Scientist: How does a binder grip a surface made largely of loops, where charged side chains and exposed backbone lie among small nonpolar patches? That is the problem posed by this AMP-binding enzyme from Staphylococcus.

The target sequence is: MTVTLRERDDAGIGQLFVKSPMTFSGYLGEASVNEWIATGDYARIENDVLYLKGRVQDRLIIGGKNVYPAVIEQHLKQRPEIVDVVIVRLPHDKLGELAIALYTGPEQLDIQAVRHWLSSRVSRYEIPSKFIYVATLPYTESGKVSRKMAQTCYERGDYQ

The starting nanobody, numbered sequentially like the target, is: QVQLVESGGGLVQPRGSLRLSCAASGFISSILYMSWYRQAPGKEREMVSTIVINKDYTNYSDSVKGRFTISRDNAKNTVYLHMNSLKPEDTAVYYCNAATRRGGPWGQGTQVTVSS

Colleague: Structures and outcomes here are computed rather than measured, and each change in binding reflects how a prediction model rates that mutant's interface.

Scientist: What does Y33L/R101K do?

Colleague: The modelled interface deteriorates sharply, so the starting design stays. Its Tyr33, in CDR1, lies against the target's Val83, Gly105 and Pro106 and hydrogen-bonds to the Gly105 backbone. Its Arg101, in CDR3, forms a salt bridge with target Asp84, bonds through its backbone to Thr136 and touches Tyr139. Leucine lacks the ring and lysine the broad guanidinium group, but the mutant has no reliable pose, and either replacement could be responsible.

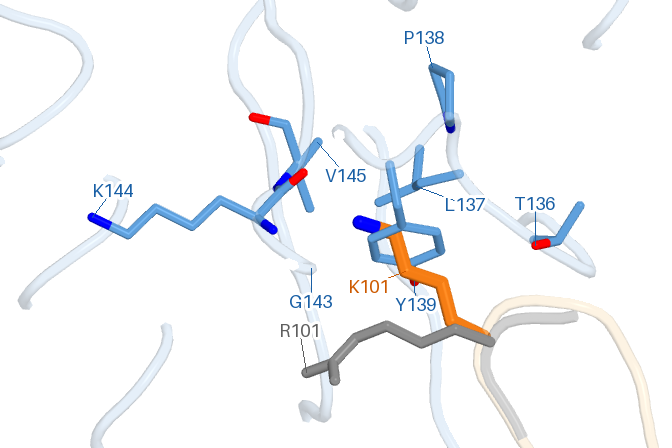
R101K on the earlier design's pose near target Thr136, Tyr139 and Gly143, with the old side chain gray, the new one orange and target residues blue. These views use one predicted model apiece and draw its polar contacts as dashes; the description keeps to bonds found in a majority of the models.

Scientist: And K55L/Y57L?

Colleague: It ranks far worse and is dropped. In CDR2, Lys55 hydrogen-bonds to the backbone of target Lys77, Arg79 and Ile82 and rests on Pro80. Binder Tyr57 covers the target's Pro80, Glu81 and Pro106 and bonds to Glu107. Leucine side chains can make none of those hydrogen bonds, which may be why no dependable pose emerges.

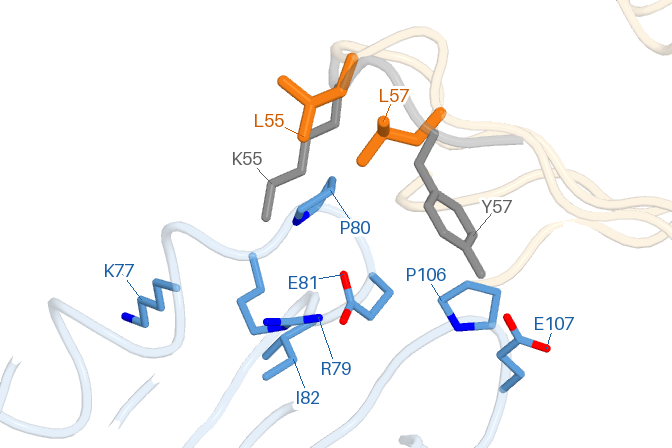
K55L/Y57L on the earlier design's pose, with target Lys77, Arg79, Pro80, Ile82, Pro106 and Glu107.

Scientist: How about N59S/R101Y?

Colleague: The ranking is about the same, and neither replacement is kept. Asn59 in CDR2 hydrogen-bonds to target Glu107, whereas serine only grazes it and Pro106. Tyr101 gives up the Asp84 salt bridge and Thr136 bond but lies against the target's Tyr139 and Gly143. Binder Val52 also gains contact with target Val83, and binder Arg102 bonds to the target's Glu141 backbone. These gains may offset the losses.

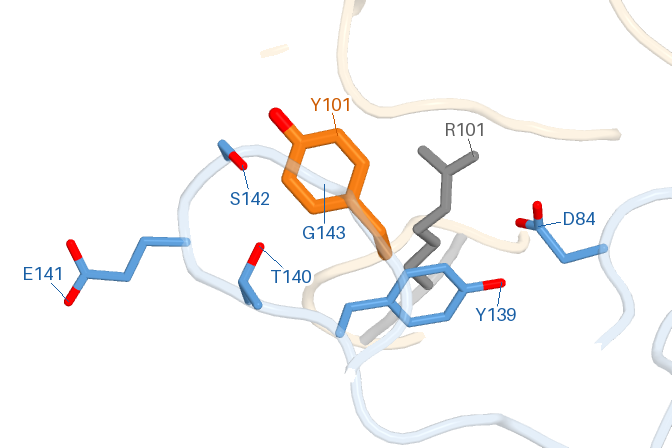
R101Y near target Asp84, Tyr139 and Gly143.

Scientist: What happens with Y33W?

Colleague: The modelled interface improves, making this the running best. Tryptophan covers the same target residues as tyrosine, Val83, Gly105 and Pro106, without the hydrogen bond to Gly105. Its larger ring probably buries this nonpolar patch well enough to outweigh that bond.

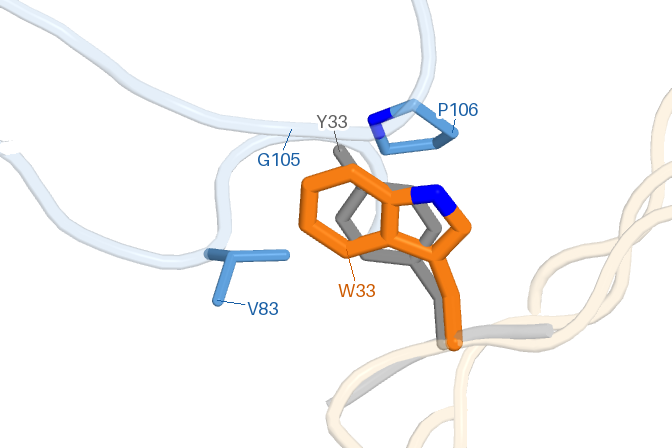
Y33W beside target Val83, Gly105 and Pro106.

Scientist: With Trp33 in place, what about Y57L?

Colleague: That ranks far worse. The running best keeps Tyr57, since leucine here is enough by itself to leave the pose uncertain. It presumably cannot match the flat ring against the target's Pro80 and Pro106, and it has no hydroxyl to offer Glu107.

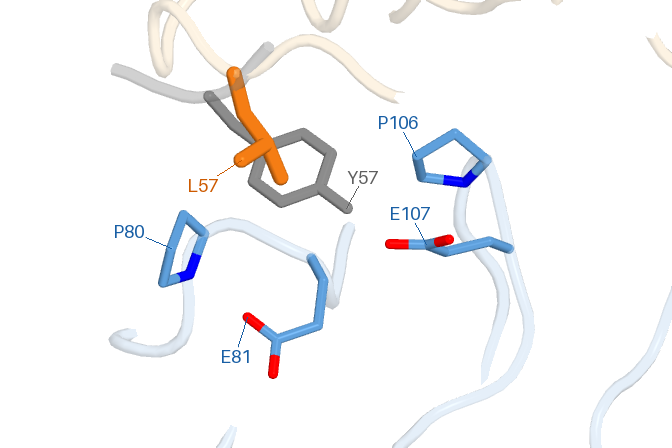
Y57L with target Pro80, Glu81, Pro106 and Glu107.

Scientist: Does I28T make a difference?

Colleague: The ranking hardly moves, so it is not adopted. This CDR1 position has no consistent contact with the target as either isoleucine or the more polar threonine.

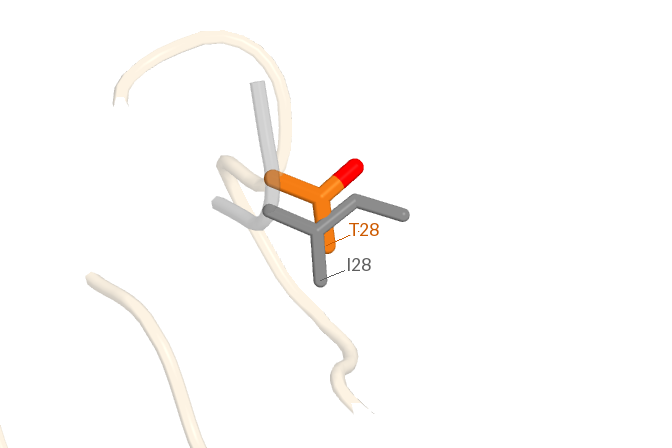
I28T, with no target residue near enough to draw.

Scientist: And V52A?

Colleague: The modelled interface deteriorates greatly, and valine stays. Val52 in CDR2 sits against the target's Pro106, while the alanine mutant cannot be placed with confidence. Removing two methyl groups probably leaves a gap beside the proline ring.

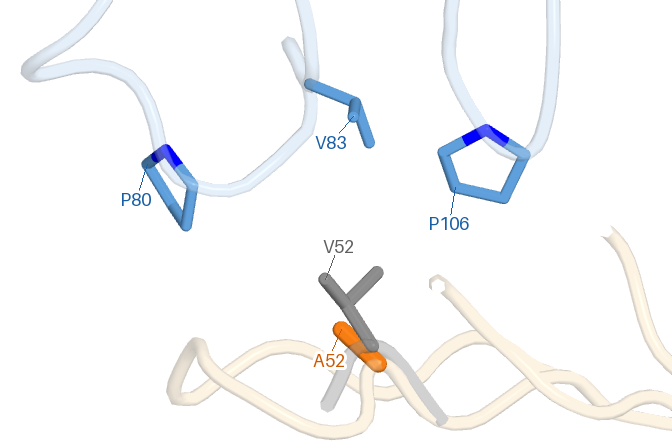
V52A near target Pro80, Val83 and Pro106.

Scientist: What comes of I28T/M34V?

Colleague: It ranks better, and both replacements join Trp33 in the running best. Neither CDR1 position touches the target consistently, before or after, so contacts do not explain the gain. Since I28T alone changes little, M34V or the combination seems responsible. Residue 34 usually points into a nanobody's core, where valine might adjust how neighboring Trp33 is presented.

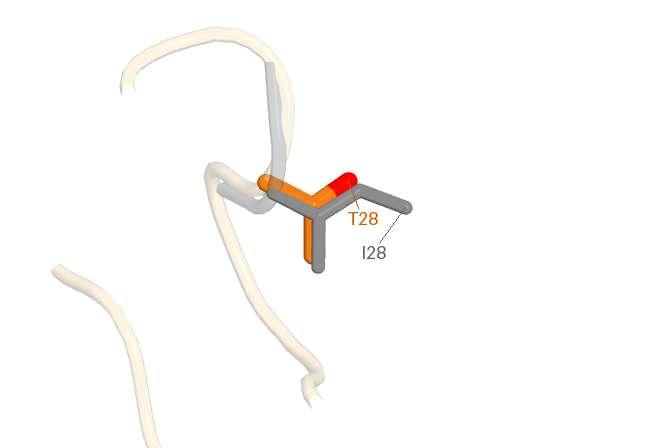
I28T, with no target residue within drawing range.

Scientist: How does A99Q fare?

Colleague: It ranks about level with the running best and is left out. Glutamine adds length and an amide to CDR3, but like alanine it finds no lasting partner on the target.

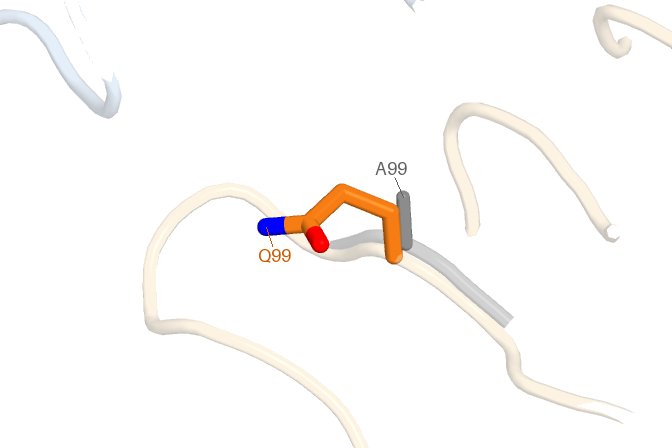
A99Q, with no target residue close enough to show.

Scientist: What about R101I?

Colleague: The modelled interface deteriorates, so arginine remains. Isoleucine still touches the target's Tyr139 but loses the Asp84 salt bridge and the Thr136 bond. Tyr101 loses those too, with little net change alongside N59S, yet it reaches target Gly143. A short, branched side chain may simply offer too little in return.

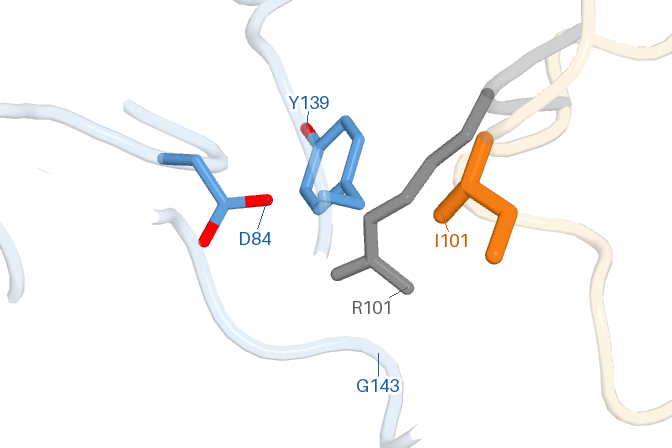
R101I near target Asp84, Tyr139 and Gly143.

Scientist: What does V52L do?

Colleague: This mutant ranks far worse and is set aside. Leucine contacts target Pro106 just as valine does, so no lost contact accounts for it. Given the alanine result, the likely explanation is a close fit that tolerates neither a smaller nor a longer side chain.

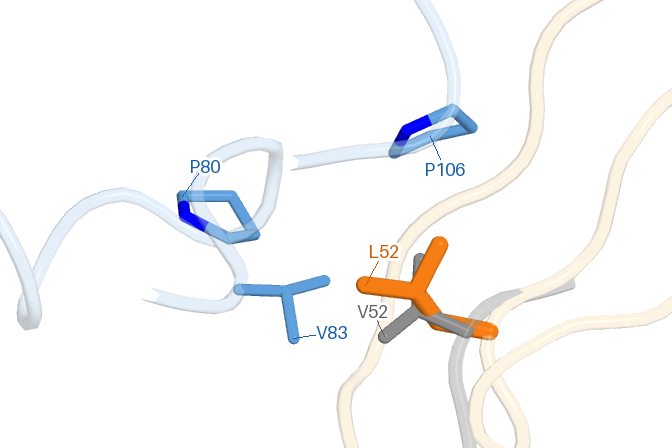
V52L beside target Pro80, Val83 and Pro106.

Scientist: And Y57D?

Colleague: The modelled interface deteriorates steeply, leaving the running best unchanged. No trustworthy pose is found. Aspartate removes the ring from the target's prolines and would bring negative charge near its Glu81 and Glu107. Uncharged leucine also fares badly, so losing tyrosine's ring and hydroxyl is probably the shared problem.

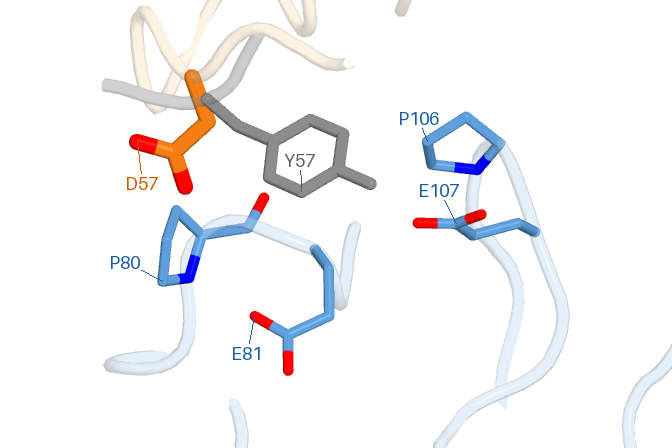
Y57D on the earlier design's pose, with target Pro80, Glu81, Pro106 and Glu107.

Scientist: How does G104N turn out?

Colleague: The modelled interface improves, and Asn104 enters the running best. Neither residue at this CDR3 position holds a contact with the target, but others shift. Binder Trp33 gains target Thr104, and binder Val52 gains target Val83. The binder's Arg101 trades its Asp84 salt bridge and Thr136 bond for a hydrogen bond to the target's Gly143 backbone, while binder Asn59 loses its bond to Glu107. Replacing a flexible glycine may reshape the loop and settle the nonpolar contacts more closely.

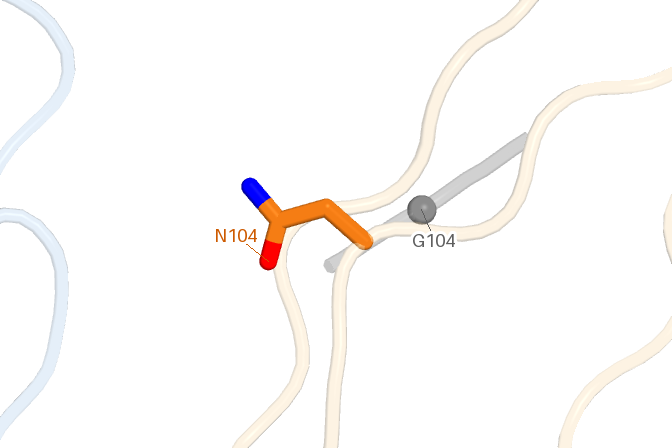
G104N, with no target residue near enough to appear.

Scientist: What about R102G?

Colleague: The ranking is essentially unchanged, and Arg102 stays. In the running best this CDR3 residue makes no steady contact with the target, nor does glycine, so its charge and bulk seem dispensable.

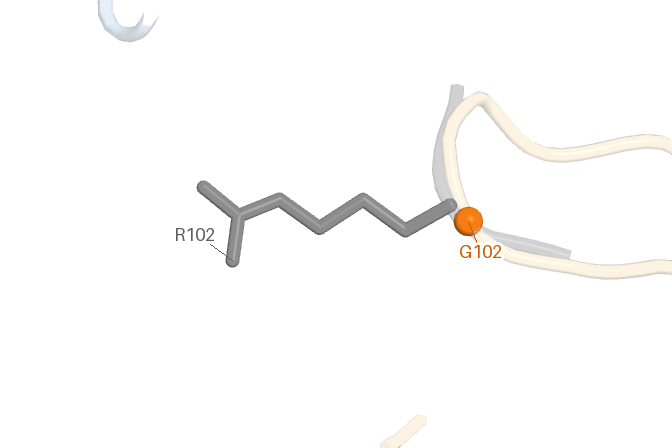
R102G, with no target residue close enough to draw.

Scientist: And L32T/K55F?

Colleague: It ranks far worse and is discarded. Leu32 in CDR1 leans on target Val83, and threonine offers less nonpolar surface. Phenylalanine cannot reproduce Lys55's hydrogen bonds to the backbone of target Lys77, Arg79 and Ile82. Either loss could explain why the mutant has no convincing pose.

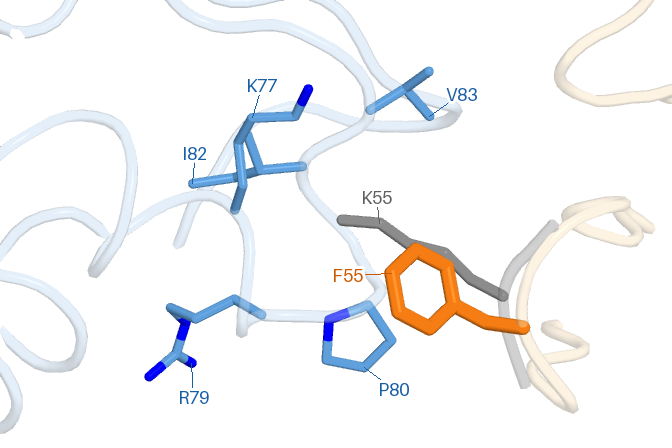
K55F near target Lys77, Arg79, Pro80, Ile82 and Val83.

Scientist: What does W33Y/V34M give?

Colleague: A large deterioration in the modelled interface, so Trp33 and Val34 remain. Tyr33 regains the backbone bond to target Gly105 and still touches Val83 and Pro106, but loses Thr104. Residue 34 stays clear of the target either way. This agrees with the earlier gains at these positions, though it cannot separate their contributions.

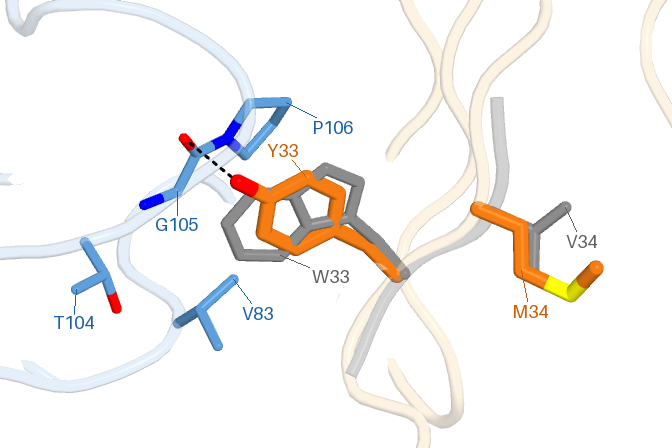
W33Y/V34M with target Val83, Thr104, Gly105 and Pro106.

Scientist: Which design comes out best overall?

Colleague: The one carrying I28T/Y33W/M34V/G104N. It ranks far better than the start and its interface is predicted with confidence, though whether it really binds is unknown.

Its sequence is: QVQLVESGGGLVQPRGSLRLSCAASGFTSSILWVSWYRQAPGKEREMVSTIVINKDYTNYSDSVKGRFTISRDNAKNTVYLHMNSLKPEDTAVYYCNAATRRGNPWGQGTQVTVSS

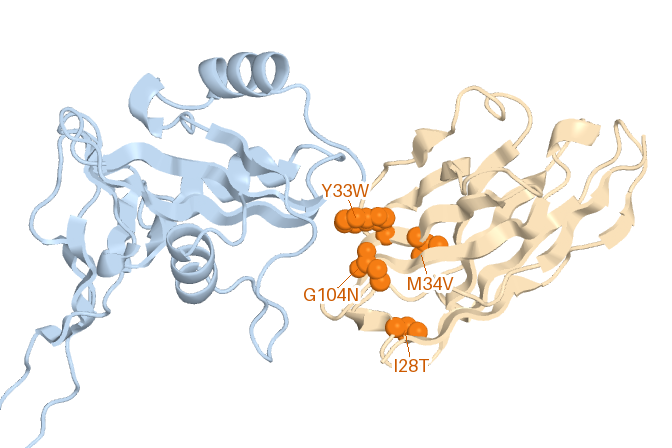
The whole final complex, with the target pale blue, the binder pale orange and the side chains that differ from the start as orange spheres.

Scientist: So what does this target want from a binder?

Colleague: The predictions favor close nonpolar cover over the target's Val83 and Pro106, with a broad tryptophan at binder position 33 and a compact valine at 52, flanked by Leu32 and Thr50. They favor tyrosine at 57, spanning the target's prolines and bonding to Glu107. Binder Lys55 supplies hydrogen bonds to the backbone at the end of the target's helix, although it is never replaced alone. Position 101 seems to suit a side chain that reaches across target Tyr139 to Gly143, with the Asp84 salt bridge optional. Away from the contacts, the predictions favor Asn104 and probably Val34 in the binder.

They weigh against leucine or aspartate at 57, alanine or leucine at 52, and isoleucine at 101, and they suggest caution with nonpolar replacements at 55.